# Nanobody variants against the cyanophage Pam3 plug protein gp18

The target is the cyanophage baseplate Pam3 plug gp18 domain-containing protein.

Target sequence: MDYIPIDKENLPEMFDIDLADETFKLKFAYNETGDFFTVDLFRPTGEEEDEEMIIGEKMVLNKPLWSDITDLSLPAPQLVPMDLSGIETRLTWDNFEKTVFLYINDQADDEDDPL

Starting nanobody, numbered sequentially along the chain: QWQLVESGGGLVQAGGSLRLSCTASGFTYILNAMGWYRQTAGNEREWVAWILRGGIKIYADSVKGRFTISRDNAKNTVYLQMNSLKPEDTAVYYCAAQSVDPVTGKRSQYWGQGTPVTVSS

Co-folded model of the target and the binder:
């Protein structure tokens, strides 16, 4: 399972990503007061301003981004902050890009293999 | 010992194209990402693009639409196709890679030695 490489020392940072053959723009930021990260989601327009889709989504351990929003225009793959070792209880500055990564979960084979 | 070996840099006129290559070898763990950074004189290194193990491509806003990252898995080589080059693209381009230790979960980032690109007006 792939993760998005993020250089937390260079936040806020913005980049384009191709998800399921569709291009999106993500902007990552860090809140020092609350010790948490946020993600903004845009649709690139090719013009001066990109289309704002989601602003200020908090990155929460084991919670897929924008999972409480039912909008078919959102990226099909899930983006989930995870610690695959199971040790961490919260996403923090100290553990991000060390033990907690923002994983890309492709839902193409969601069900068990039926015989 | 691991290596990241870049090639393809040089001098090109504005509006021209170059293709950079980076070949990885000798890594203990699978590389989760390979990509490019660039550095102009007197500035910090600037990220350019990543290609992930699964093939997802990620681009800095300043190069999207002009640069294309790709991979040849058989050769363990990543390419950066740079089109519509501008004088501001003049920099030393560094190959970069990341791996995660499957036992400790710790991320490492690796650097090539860099290949110079000059875009003249």
């Amino acid at each position: 399972m792939d993760y998005i490489p993020i250089d937390k020392e260079n936040l806020p940072e913005m980049f384009d990503i191709d998800l399921a053959d569709e291009t999106f723009k993500l902007k990552f930021a860090y809140n020092e007061t609350g010790d948490f990260f946020t993600v903004d989601l845009f649709r690139p327009t090719g013009e001066e301003e990109d289309e704002e889709m989601i602003i200020g989504e908090k990155m929460v351990l084991n919670k897929p981004l924008w999972s409480d929003i039912t909008d078919l225009s959102l990226p099909a793959p899930q983006l989930v902050p995870m610690d695959l070792s199971g040790i961490e209880t919260r996403l923090t500055w100290d553990n991000f890009e060390k033990t907690v990564f923002l994983y890309i979960n492709d839902q193409a084979d969601d069900e068990d293999d039926p015989l | 010992q691991w290596q990241l070996v870049e090639s393809g840099g040089g001098l090109v006129q504005a509006g021209g194209s170059l293709r950079l290559s980076c070949t990885a070898s000798g890594f203990t763990y699978i590389l989760n990402a390979m990509g490019w950074y660039r550095q102009t004189a007197g500035n910090e290194r600037e990220w350019v693009a990543w290609i992930l193990r699964g093939g997802i491509k990620i681009y800095a806003d300043s190069v999207k639409g002009r640069f294309t990252i790709s991979r040849d898995n058989a050769k363990n080589t990543v390419y950066l196709q740079m089109n519509s080059l501008k004088p501001e693209d003049t920099a030393v381009y560094y190959c970069a890679a990341q791996s995660v230790d499957p036992v400790t979960g710790k991320r490492s980032q690796y650097w090539g030695q860099g290949t110079p690109v000059t875009v003249s007006s």

All structures and binding effects described here are computed predictions, not experimental measurements.

Trial 1. The starting nanobody is the first template, meaning the best design so far, on which each swap is made and judged. G54Y replaces a CDR2 glycine whose backbone hydrogen-bonds to target Asp2. Predicted binding is much weaker. Tyr54 keeps that bond and also rests against Asp2, so the contacts do not explain the loss. The loop may need a backbone shape that glycine adopts more easily.

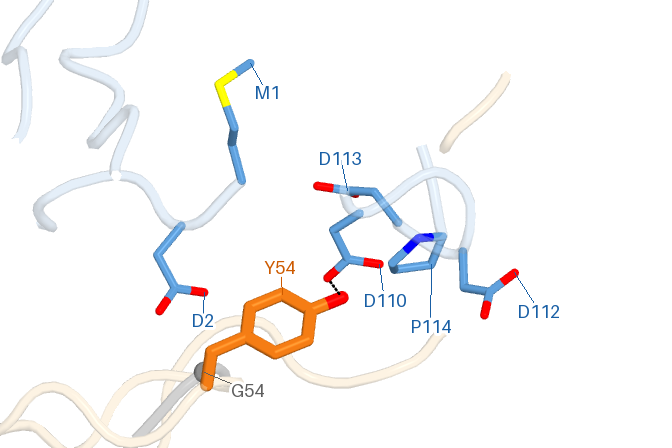
G54Y near target Met1, Asp2 and Asp112, with the old residue in gray, the new one in orange and target residues in blue. The close-ups each come from a single predicted structure, whose polar contacts are dashed; the text goes by what most predictions agree on, which may be fewer bonds.

Trial 2. L52T + I56D + I58E changes three hydrophobic CDR2 residues: Leu52 lies against target Asp2 and Pro5, Ile56 against target Ile17 and Ile104, and Ile58 against target Phe15 and Ile17. The combination is expected to reduce affinity sharply, and no reliable binding pose emerges. Carboxylates are probably costly to bury on this largely nonpolar surface, though the three effects cannot be separated.

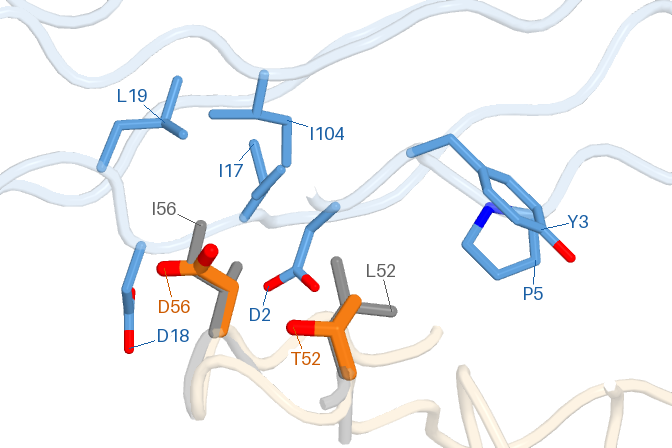
I56D and L52T, overlaid on the template's pose, with target Asp2, Pro5, Ile17 and Ile104.

Trial 3. I58N alters only the isoleucine that covers target Phe15 and Ile17. Predicted binding is far weaker, and the nanobody cannot be placed with confidence. Asparagine is similar in size but polar, which suggests that this patch needs a hydrophobic partner.

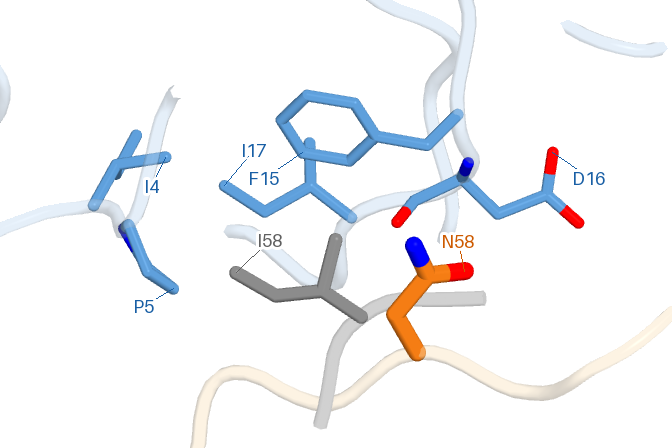
I58N beside target Ile4, Pro5, Phe15 and Ile17.

Trial 4. Q98M replaces a CDR3 glutamine that hydrogen-bonds to target Tyr3. A large drop in affinity is predicted. The pose is too uncertain to assign new contacts, but methionine lacks the amide, so loss of that hydrogen bond is a plausible cause.

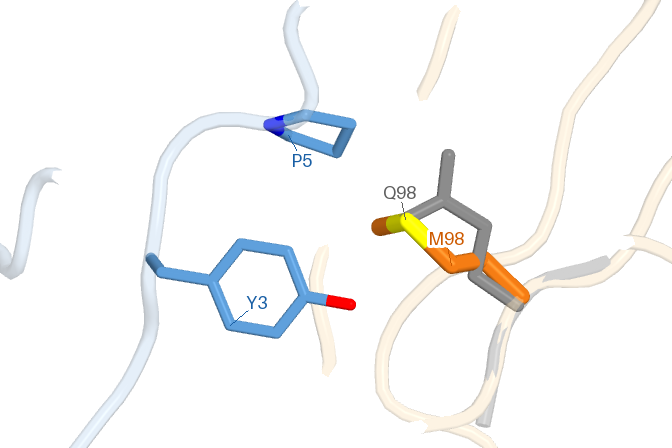
Q98M, overlaid on the template's pose, with target Tyr3 and Pro5.

Trial 5. R107V acts on the CDR3 arginine that forms a salt bridge with target Glu97 and leans on target Phe101. The swap is expected to reduce affinity greatly, and it leaves no dependable pose. Valine cannot pair with the acid and is probably too short to reach the ring as arginine does.

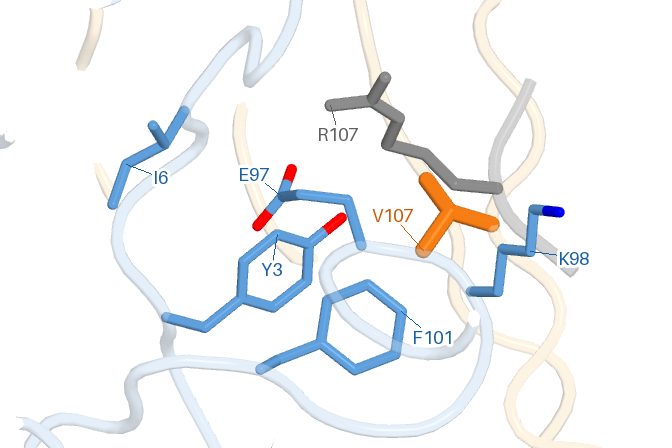
R107V with target Glu97, Lys98 and Phe101.

Trial 6. N32D puts a negative charge on the CDR1 residue that sits against target Tyr3. Predicted binding is stronger, and this variant becomes the template. Asp32 still touches Tyr3, while binder framework residue Tyr37 gains contact with target Asp7. Since aspartate has nearly the shape of asparagine, the benefit may come from a small adjustment in how the nanobody sits.

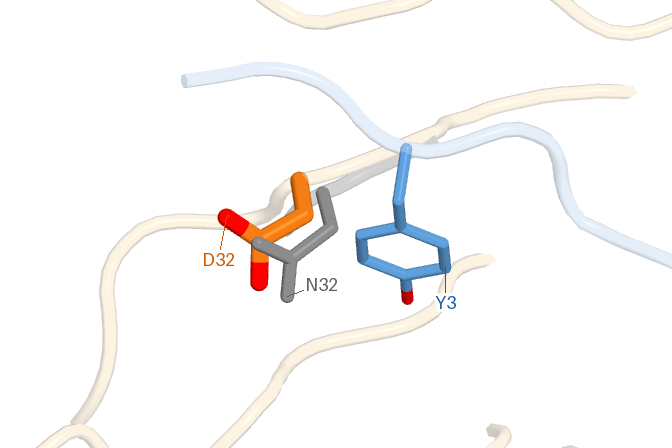
N32D next to target Tyr3.

Trial 7. G54H + I58N + G105T changes the glycine bonded to target Asp2, the isoleucine on target Phe15 and Ile17, and a CDR3 glycine that grazes target Lys98, Thr99 and Phe101. Modelled binding is much weaker, with no trustworthy pose. I58N was very damaging alone in trial 3 and could account for this, so little can be concluded about the other two swaps.

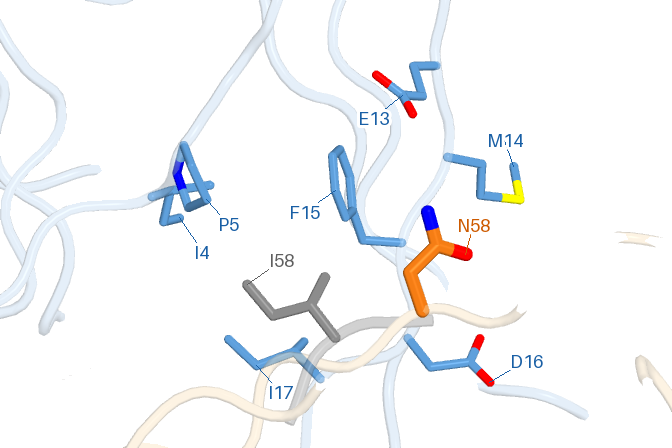
I58N with target Ile4, Pro5, Phe15, Asp16 and Ile17.

Trial 8. S99K lengthens a CDR3 residue that has only marginal contact with target Tyr3. Predicted binding is essentially unchanged, and the template keeps serine. Lys99 is just as peripheral, which probably explains why the added length and charge are tolerated.

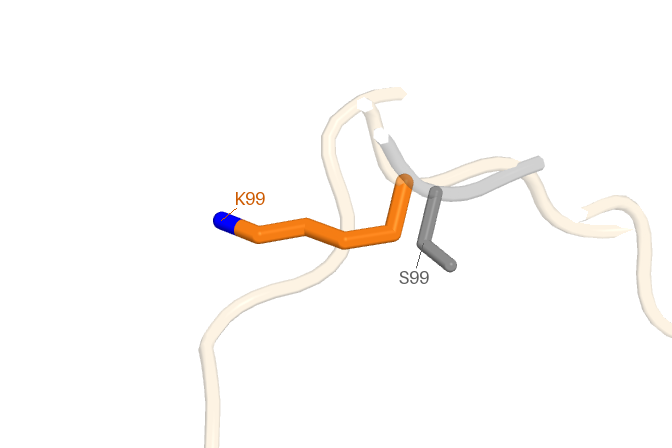
S99K, with no target residue close enough to be drawn.

Trial 9. I58M puts a flexible, unbranched side chain in place of the isoleucine on target Phe15 and Ile17. Expected affinity stays about level, so the swap is not kept. Met58 holds both contacts and also reaches target Ile4 and Pro5, but binder Tyr37 loses target Asp7 and binder Gln98 loses its contact with Pro5. These changes may offset each other.

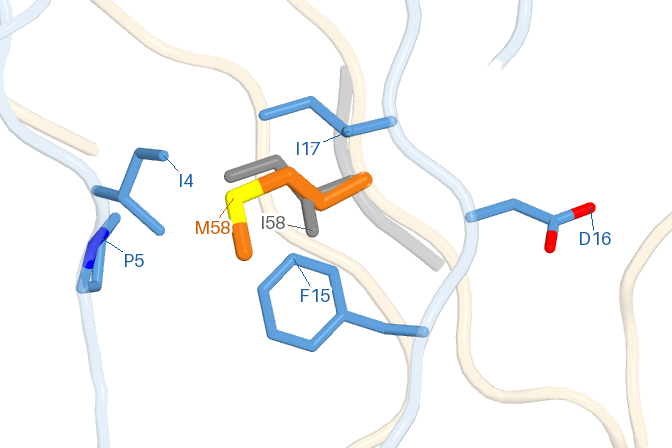
I58M among target Ile4, Pro5, Phe15 and Ile17.

Trial 10. T104S removes a methyl group from a CDR3 residue that only brushes target Ser85. The prediction shows no appreciable change in binding, and the template stands. Ser104 remains at the fringe, where the methyl seems to matter little. Elsewhere, binder Lys64 moves its salt bridge from target Asp16 to Asp18.

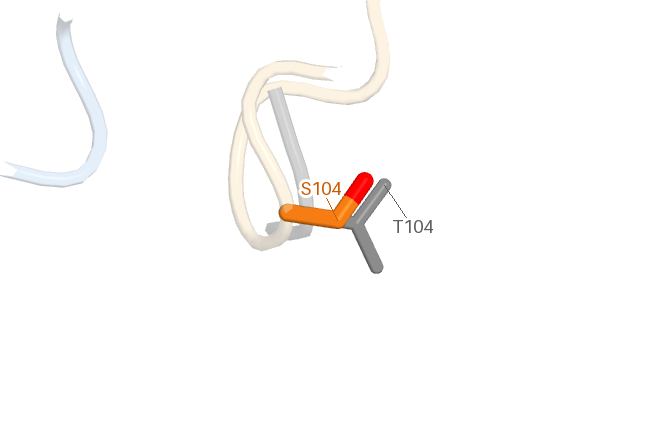
T104S, with no target residue near enough to appear.

Trial 11. I58L exchanges the isoleucine on target Phe15 and Ile17 for its isomer. Predicted binding is comparable, and isoleucine stays. Leu58 covers the same residues, while the binder's Tyr37 and Gln98 lose contacts as in trial 9 and its Lys64 switches partners as in trial 10. Hydrophobic character appears to matter more than exact shape at position 58.

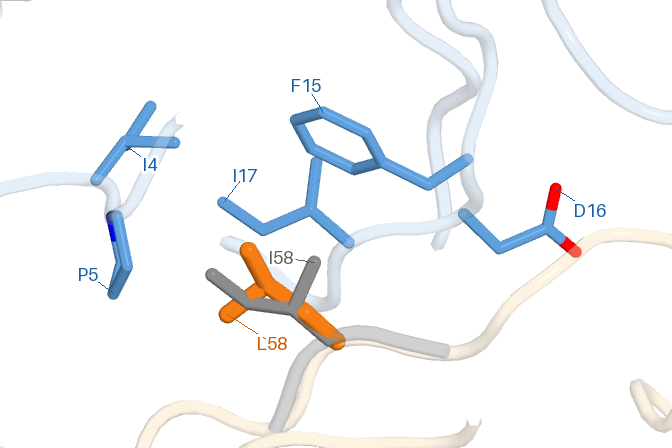
I58L among target Ile4, Pro5, Phe15 and Ile17.

Trial 12. G105S adds a small hydroxyl side chain to the CDR3 glycine that skims target Lys98, Thr99 and Phe101. The swap is expected to enhance affinity and enters the template. Ser105 hydrogen-bonds to target Asp83 and to the backbone of target Leu84 and Thr99, nestling against these residues and Ser85. This polar anchoring apparently outweighs losses elsewhere: binder Lys57 and Tyr59 give up backbone bonds to target Asp18 and Asp16, and binder Asp61 loses its salt bridge to target Lys25.

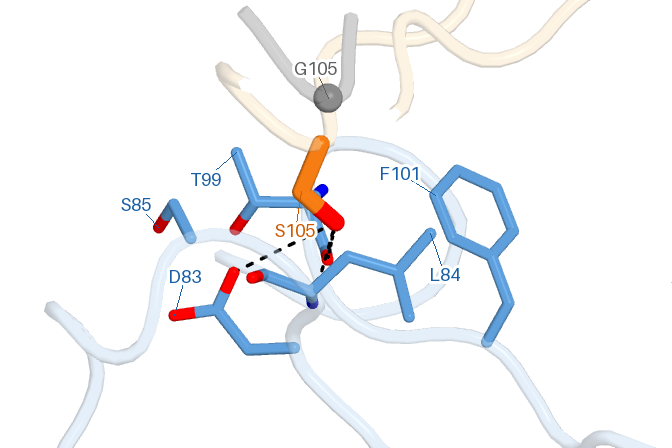
G105S with target Asp83, Leu84, Ser85 and Thr99.

Trial 13. V103T + S105G + R107K changes three CDR3 residues. Val103 lightly touches target Leu84 and Ser85, Ser105 makes the hydrogen bonds just described, and Arg107 engages target Glu97, Lys98 and Phe101. Predicted binding is weaker, and the swaps are dropped. Thr103 stays marginal and Lys107 keeps most of arginine's interactions, but Gly105 makes only glancing contact. Because S105G undoes the gain of trial 12, it is the likeliest cause.

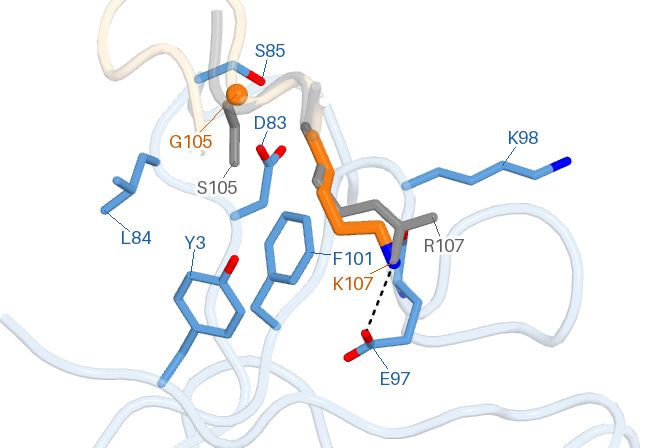
S105G and R107K with target Asp83, Leu84, Ser85, Glu97 and Phe101.

Trial 14. K57H + Y59W + S99K replaces three loosely engaged residues: Lys57 and Tyr59 in CDR2 lie at the edge of target Asp16 and Phe15, respectively, and Ser99 at the edge of target Tyr3. Binding is predicted to be stronger, and all three swaps join the template. His57 pairs backbone to backbone with target Asp18, and Trp59 with target Asp16, each adding further hydrogen bonding and packing with its partner. Trp59 also covers target Ile17 and Thr23. Binder Ile58 now reaches target Ile4 and binder Asp61 regains its salt bridge to target Lys25, although binder Lys64 comes near that same positive charge. Lys99 remains peripheral and was neutral alone, so the CDR2 pair probably supplies the gain by securing the target's strand. Neither member is tested separately.

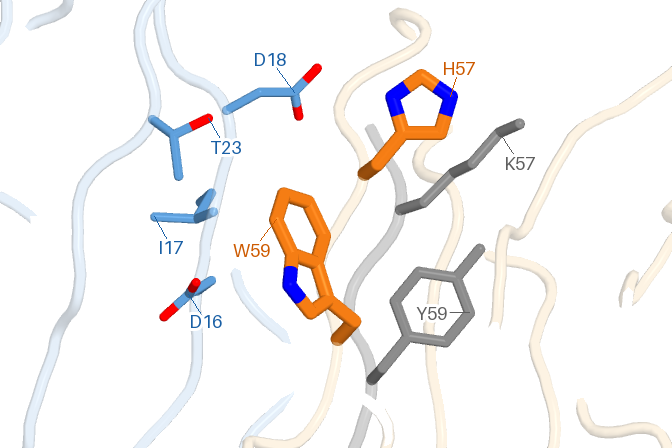
Y59W and K57H along target Asp16, Ile17, Asp18 and Thr23.

Trial 15. D32V places a branched, nonpolar residue where the CDR1 aspartate meets target Tyr3. Computed binding is much weaker, so aspartate stays. Val32 still contacts Tyr3, but the nanobody shifts: its Tyr37 loses a hydrogen bond and packing with target Asp7, and its Gln98 leaves target Pro5. Together with trial 6, this suggests that position 32 helps set the binder's orientation.

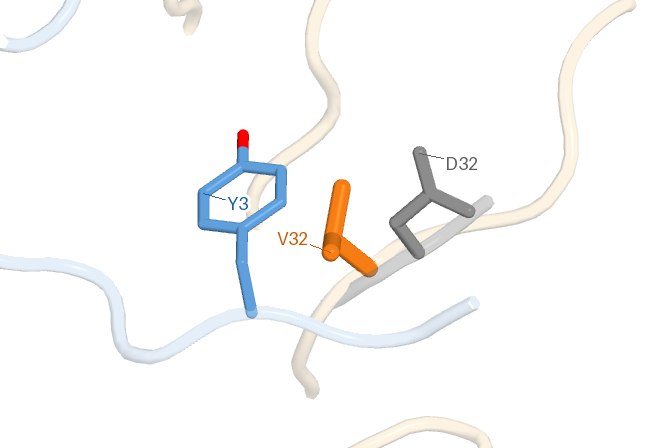
D32V next to target Tyr3.

Trial 16. R107K, now on its own, replaces the arginine that contacts target Glu97 and Phe101. Predicted affinity is about the same, and the template retains arginine. Lys107 packs less against Glu97 but preserves the salt bridge, the hydrogen bond to its backbone and the contact with Phe101. A long, positive side chain seems sufficient, which also supports S105G as the main cause of the loss in trial 13.

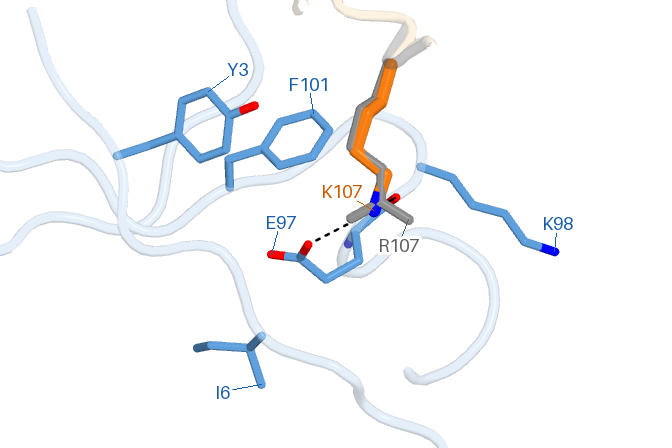
R107K with target Glu97, Lys98 and Phe101.

The best design overall comes from trial 14 and carries N32D + K57H + Y59W + S99K + G105S. Its predicted binding is far stronger than that of the starting nanobody, and its interface is modelled with confidence.

Final sequence: QWQLVESGGGLVQAGGSLRLSCTASGFTYILDAMGWYRQTAGNEREWVAWILRGGIHIWADSVKGRFTISRDNAKNTVYLQMNSLKPEDTAVYYCAAQKVDPVTSKRSQYWGQGTPVTVSS

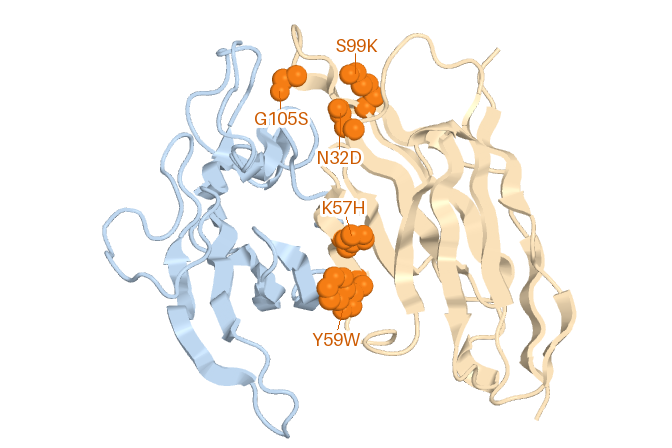
The whole final complex, with the target in pale blue, the binder in pale orange and side chains that differ from the start as orange spheres.

In CDR2, the predictions favor hydrophobic cover for the target's nonpolar surface. Binder position 58 takes isoleucine, leucine or methionine over target Phe15 and Ile17. Around it, binder Ile56 meets target Ile17 and Ile104, binder Trp50 and Leu52 meet target Pro5, and framework Trp47 meets target Phe15. Binder His57 and Trp59 are favored as a pair along the target strand from Asp16 to Asp18.

Near target Tyr3, the predictions favor aspartate at binder position 32 and a hydrogen-bonding glutamine at 98. Further along CDR3, they favor serine at 105 to bond with target Asp83 and the nearby backbone, and arginine or lysine at 107 for target Glu97 and Phe101. Binder positions 99 and 104 tolerate the swaps tried. The changes to avoid are a polar residue at 58, a bulky replacement for Gly54, loss of the amide at 98, and valine at 32 or 107.